# Nanobody swaps against a DUF3617 family protein

Target, a DUF3617 family protein from Pseudomonadota: MRMTAVFATGLVAFLSGAQVSATDLPKEGSYDFMSCYSGTVNAIGFSKTHDASTSEYGGTIQSNPPGGLFDKVAFRCISLSYSEDGKTSTTIVCEGVDRDGHKYMTRIVGDGTNITRKVVAGTGKYEGMTASGTVEAMGPFGVSKPGTVQNCNHQKGSYRLK

Starting nanobody, numbered sequentially along the chain: QVQLVESGGGSVQAGGSLRLSCAASGNISDIKAVGWFRQAPGKEREGVAALELLFKNGYYADSVKGRFTVSLDNAKNTVYLQMNSLKPEDTALYYCAASEISSRTFRLSTDLYDYWGQGTQVTVSA

Modelled complex:
């Protein structure tokens, strides 16, 4: 996967043609971004101690400051949550795609109280990427339509590129 | 053992606002959900709003949707219910409740919740 640079036109267009290589960013660095998403939920309500849900949602990322590794990424996630004997297990898989079509995949696992997150694959500038950090949920938000979810989080951490 | 203490109830004219607080203490590390319930004279206790704590998603009964908002202050272990555009039909004793179980479909059911506060009265006059 490669990135395509934007070119300027005219005589000043000589500034055009910036190609983003596999990485124009430091091999190690930090990230700080807001991620907001919306999606749908389907549920099985067998009982208060045994239920399950799936969700599908997507959203966008804005870096702080603009231009960071994940700035302007669009992402989508699918998930399963279930409870057995009142104990919840959650798995979420997300794919992020930047403006140049470079992608990464994350897996989030939760036990009802805590979540952990891992980058499990990447292409282009994200190839071989690892990252770690914190996720601060910014909710709760309102529900704009029955059967949907809306939320944001603030994520901060560090990354390493191949 | 979890203790819940509600505050912020009172009297207000229709159209007004109140914010209820639910301060939690004790062994709260296993709490997965907090709910707000209300009971009007002669009626069963009904779910009003709930907050799921893993992703901090809020849930609301249709009768209060768009008017009530749940929120959380983690530093104070306190959940709030902001009640706007109050109507006489919102008059009730309001309870905070907590559960060690997270359930998507039963979040507004009294049966989900094991810990309850003493309640705070909200009275909305015409």

All structures and binding effects here are computational estimates that experiments would have to confirm.

## CDR1 and CDR3

What does K32L + S102L, spanning CDR1 and CDR3, do to the starting nanobody?

Result: Predicted affinity holds about level, so the start remains the parent sequence, the best design so far. L32 still touches target T113 but gives up lysine's hydrogen bond to it. L102 gains a backbone hydrogen bond to target S83, so gains and losses may cancel.

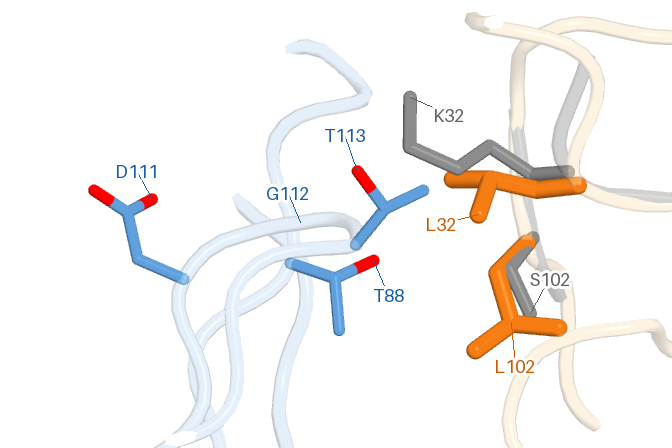
K32L + S102L near target T88, G112 and T113, with old side chains gray, new ones orange and target residues blue. Here and below, any dashes link polar atoms that lie close in one sampled model; a bond that most other predictions lack is treated as absent in the text.

How does the CDR3 mutant S103A + F106D fare?

Result: Predicted affinity decreases sharply, and no reliable pose emerges. Alanine lacks the hydroxyl that S103 offers target D51, while aspartate replaces a ring resting on target G45, S47 and K48. Either loss could be responsible.

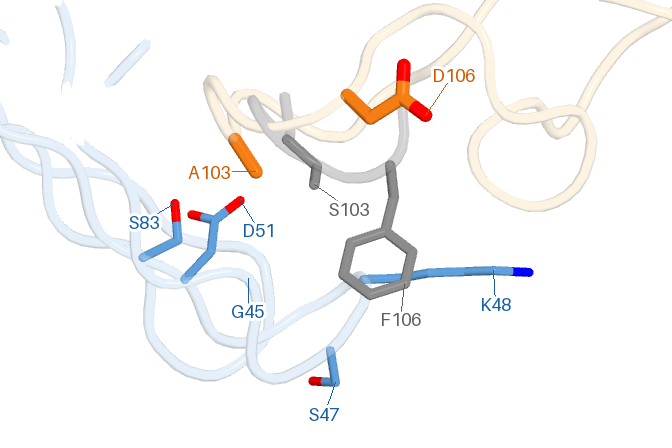
S103A + F106D with target G45, S47, K48 and D51.

What follows from T105S + F106Y in the same loop?

Result: Predicted affinity increases, making this the parent sequence. Y106 keeps the ring's packing and adds a hydrogen bond to the backbone of target G45. S105 only grazes G45, where threonine packed. The new bond plausibly helps, though neither swap is tested alone.

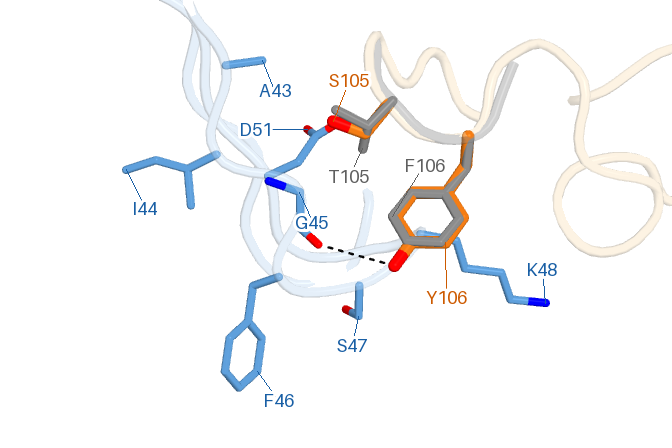
T105S + F106Y beside target A43 to K48 and D51.

## CDR2 and the neighboring loops

What happens when CDR2 takes two tyrosines, L54Y + F55Y?

Result: Predicted affinity decreases. Y54 keeps target I115 but loses G112 and T113. Y55 retains its backbone hydrogen bond to target N151 yet leaves I92 and I115. This isoleucine patch may suit purely nonpolar side chains better.

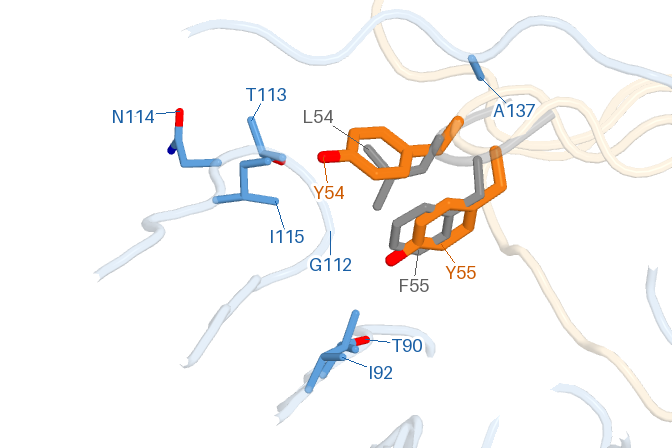
L54Y + F55Y near target I92, G112, T113 and I115.

Does I28G in CDR1 make a difference?

Result: Predicted affinity is essentially unchanged, and the parent sequence stays. Neither residue makes lasting contact with the target, which probably explains the tolerance.

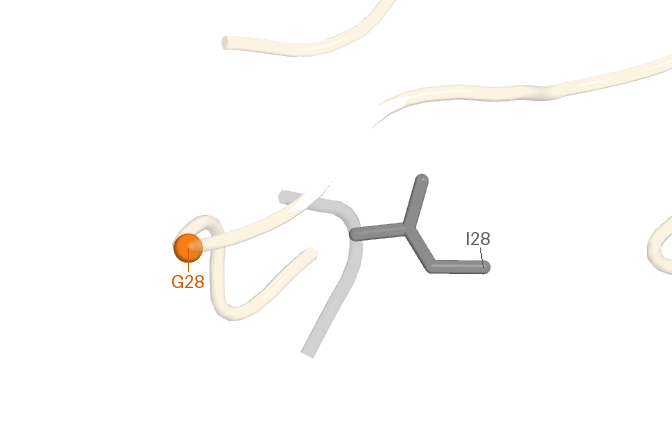
I28G, with the old binder overlaid on the new pose and no target residue near enough to draw.

Where does N57I + Y106I, in CDR2 and CDR3, leave the design?

Result: There is a large decrease in predicted affinity, with no dependable placement on the target. Isoleucine side chains cannot reproduce the hydrogen bonds from N57 to target N151 or from Y106 to target G45, so both loops may lose an anchor.

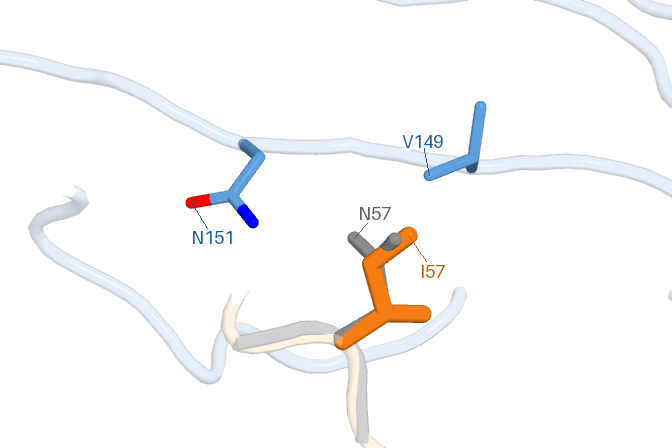
N57I overlaid on the earlier pose, with target V149 and N151.

What is the effect of K56P + I101W, also in CDR2 and CDR3?

Result: Predicted affinity decreases steeply, and the pose is uncertain. K56 lies against target A137 and G139 and makes a backbone hydrogen bond to N151, an arrangement proline could distort. Tryptophan might also crowd target G86, which I101 touches.

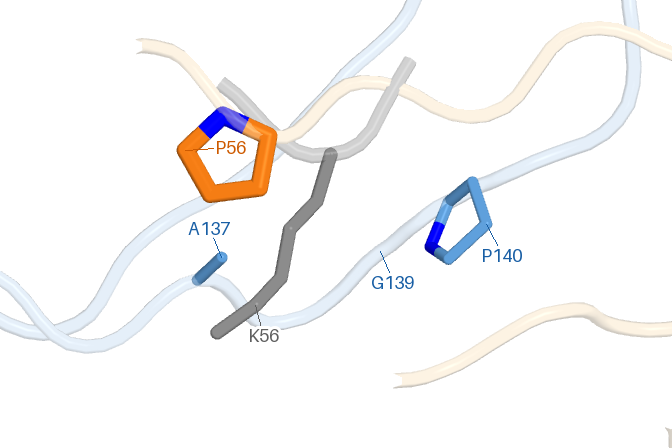
K56P with target A137, G139 and P140.

How does L51T in CDR2 compare with the parent sequence?

Result: This swap increases predicted affinity and is carried forward. Threonine, like leucine, rests on target P140. The gains lie elsewhere: binder N57 meets target V149, and framework Y60 packs on target G142 and hydrogen-bonds to the F141 backbone. A smaller residue may let this face settle closer.

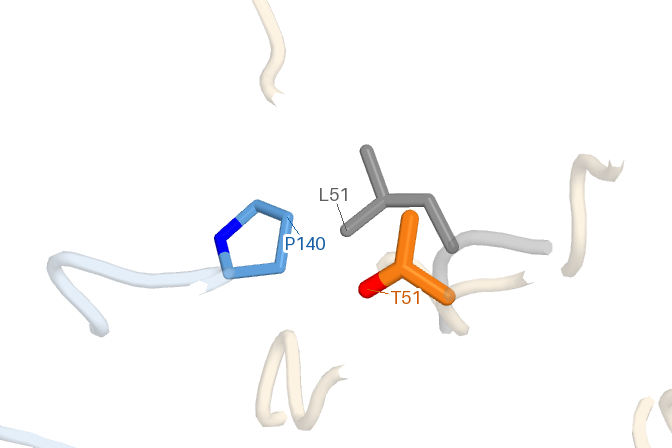
L51T beside target P140.

What comes of T51P + S105N, in CDR2 and CDR3?

Result: Predicted affinity decreases greatly. The pose shifts, P51 leaves target P140, and binder F55 loses its bond to target N151. N105 keeps serine's backbone bond to target D51 and adds bonds to I44, A52 and D51, but these apparently cannot offset the disturbance in CDR2.

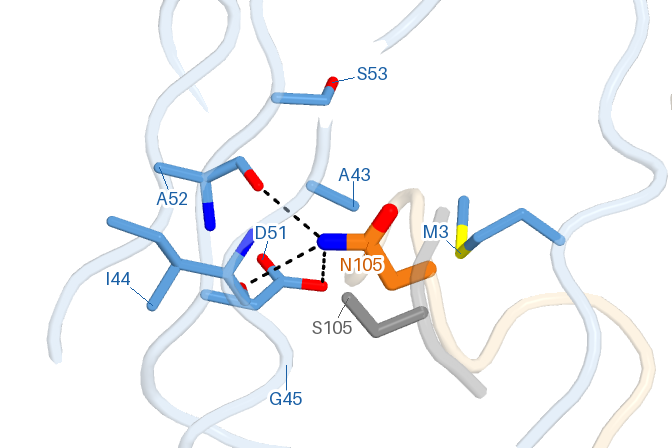
S105N with target I44, D51, A52 and S53.

## CDR3 and the residues around binder G58

How does the CDR3 pair I101L + Y106R perform?

Result: Predicted affinity increases, and the mutant becomes the parent sequence. L101 trades target G86 for K48. R106 hydrogen-bonds to the backbone of target S47 as well as G45, and binder S102 and R104 gain bonds to target T88 and S81, respectively. Arginine's long hydrogen-bond donor may suit this loop's carbonyls, though the swaps cannot be credited separately.

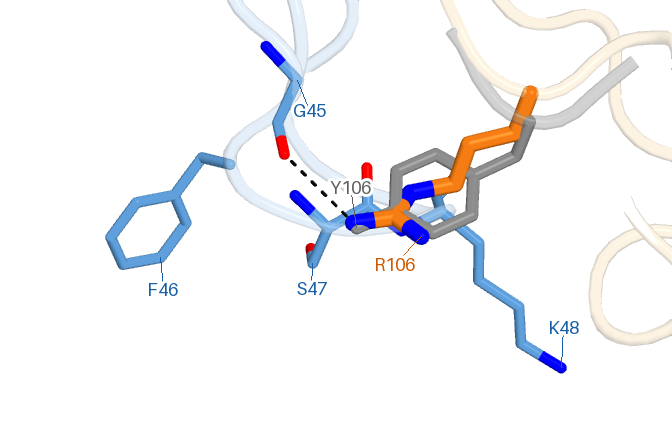
Y106R along target G45, F46, S47 and K48.

What does K56G + S105R do across CDR2 and CDR3?

Result: A steep decrease in predicted affinity follows, without a credible pose. Glycine removes the side chain lying on target A137 and G139. Arginine may be too bulky where little S105 bonds to target D51, despite the complementary charge.

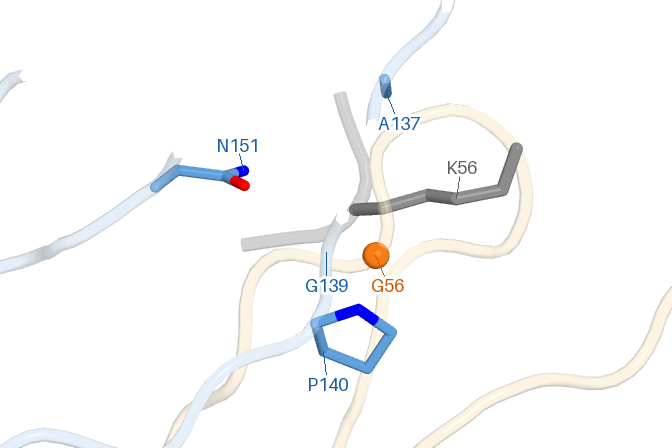
K56G overlaid on the earlier pose, with target A137, G139, P140 and N151.

What happens with G58L alone in CDR2?

Result: Predicted affinity decreases sharply. Glycine only brushes target P140, F141 and V143. Leucine packs against F141, but binder Y60 loses its hold on the F141 backbone and G142, and Y59 leaves target V149. The added side chain seems to displace its neighbors.

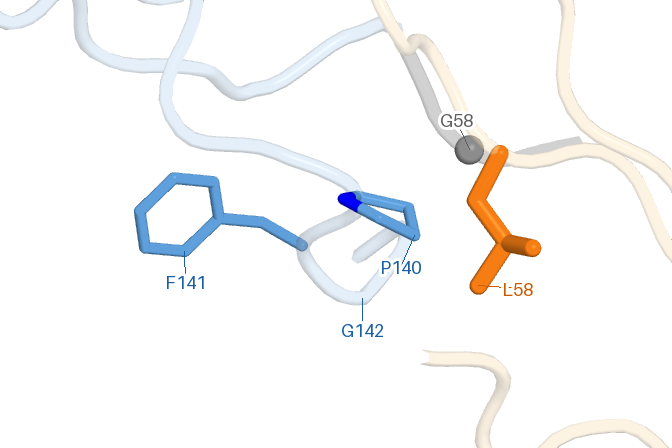
G58L with target P140, F141 and G142.

How does G58D + R104G, in CDR2 and CDR3, turn out?

Result: Predicted affinity decreases by a wide margin, and the binder cannot be placed with confidence. Aspartate adds bulk and charge beside target P140 and F141. Glycine removes an arginine that spans target D51 to S53, S81 and Y82. Either could be costly.

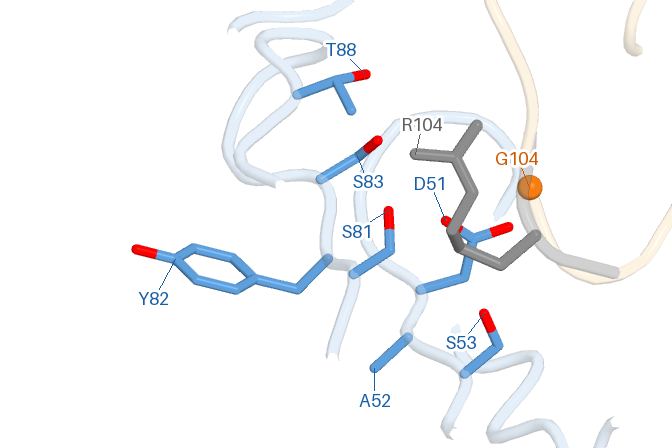
R104G overlaid on the earlier pose, with target D51, A52, S53, S81 and Y82.

What about G58A + L101R in the same loops?

Result: The mutant shows a large decrease in predicted affinity. A58 touches target P140, and R101 contacts target G86 instead of K48. Binder S102 loses its bond to target T88, and R104 its bonds to D51 and S81. Charge repulsion near K48 or crowding at binder position 58 might contribute.

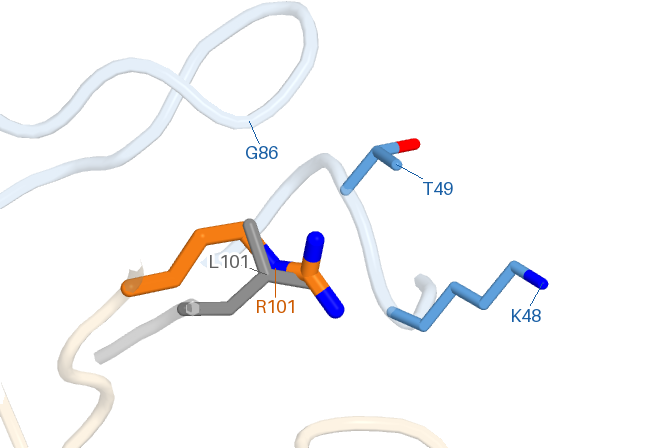
L101R near target K48, T49 and G86.

What is the outcome of F55Y + N57L within CDR2?

Result: Predicted affinity decreases. Y55 keeps target I115 but exchanges I92 for T90. L57 packs on target V149 and N151, forfeiting asparagine's hydrogen bonds to Y37 and N151. Packing may be a poor substitute for those bonds.

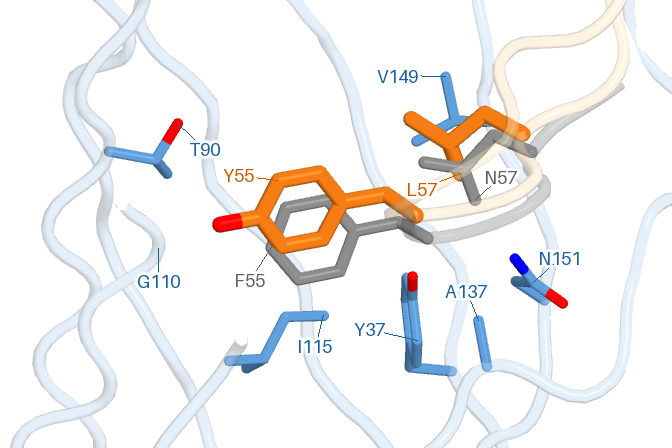
F55Y + N57L with target Y37, T90, I115, V149 and N151.

## CDR2 and CDR3 facing target P140, K48 and D51

How does G58Y + D111L, in CDR2 and CDR3, compare?

Result: Predicted affinity decreases heavily, and no convincing complex forms in the prediction. Tyrosine probably overfills the space by target P140 and F141. Binder D111 makes a backbone hydrogen bond to target K48, and leucine removes a negative charge that may complement that lysine.

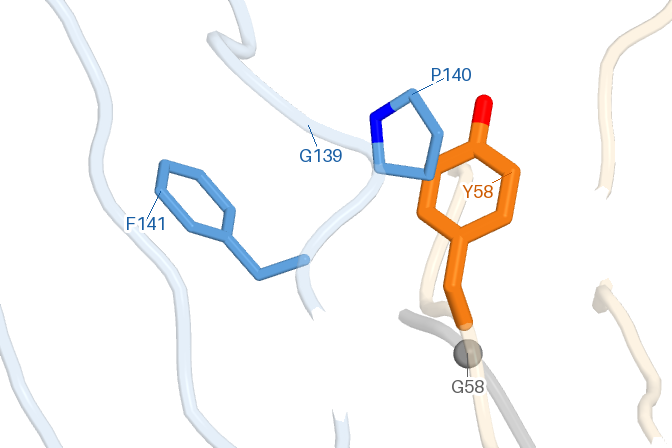
G58Y beside target G139, P140 and F141.

What results from K56E + D111Q in those loops?

Result: Again predicted affinity decreases sharply, leaving the pose unresolved. Glutamate reverses the binder's charge beside target A137 and G139, and glutamine neutralizes it near target K48. The earlier hydrogen bonds at both positions use the binder's backbone, so they do not readily explain the result.

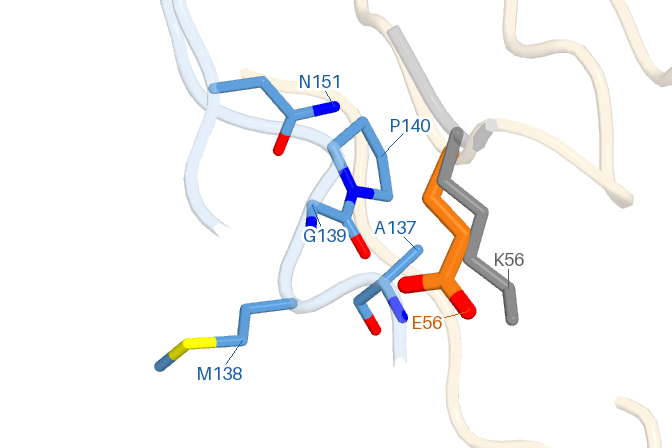
K56E overlaid on the earlier pose, with target A137, G139, P140 and N151.

What does S103L do in CDR3?

Result: Predicted affinity decreases. Leucine loses serine's hydrogen bond to target D51 and makes no stable contact in its place. Binder S102 also lets go of target T88, and R106 loses its bond to target G45. The hydroxyl may help position the whole loop.

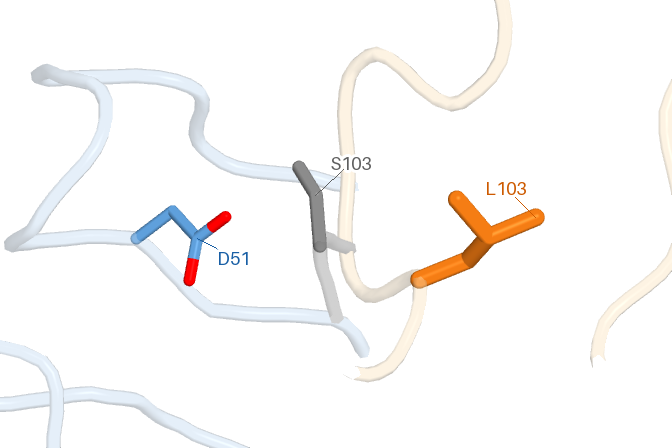
S103L near target D51.

## What this target wants from a binder

The best design differs from the start by L51T + I101L + T105S + F106R. Its predicted affinity is much higher, and its interface is modelled with moderate confidence.

Final nanobody: QVQLVESGGGSVQAGGSLRLSCAASGNISDIKAVGWFRQAPGKEREGVAATELLFKNGYYADSVKGRFTVSLDNAKNTVYLQMNSLKPEDTALYYCAASELSSRSRRLSTDLYDYWGQGTQVTVSA

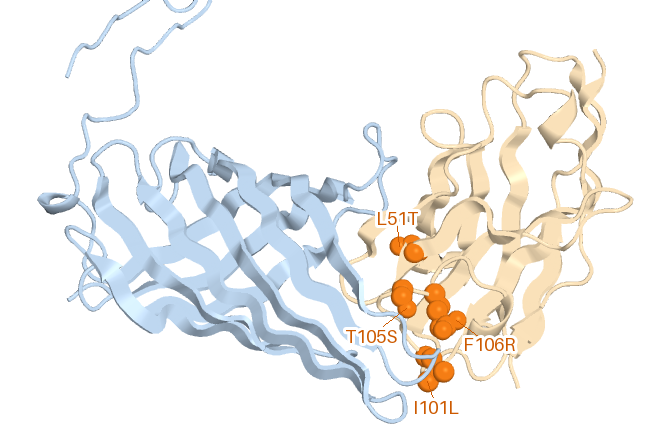
The final complex, with the target pale blue, the binder pale orange and side chains that differ from the start as orange spheres.

In CDR3, the predictions favor small hydroxyl side chains at 103 and 105 for target D51, with R104 lying across the neighboring strands. Position 106 seems to suit a large hydrogen-bond donor that reaches the backbone of the target's G45 to K48 loop, as tyrosine and arginine do. L101 and D111 sit by target K48.

In CDR2, they favor nonpolar L54 and F55 against the target surface formed by I92, G112, T113 and I115, lysine at 56, and asparagine at 57 to bond with target Y37 and N151. Threonine at 51 and glycine at 58 appear to leave room for Y59 to reach target V149 and Y60 to reach F141 to V143.

The predictions argue against a side chain at binder position 58, most clearly leucine, and against losing the hydroxyl at 103. Prolines at 51 or 56, tyrosines at 54 or 55, and replacements for N57, R104 or D111 also fare poorly, though only in paired swaps, so their individual costs remain uncertain.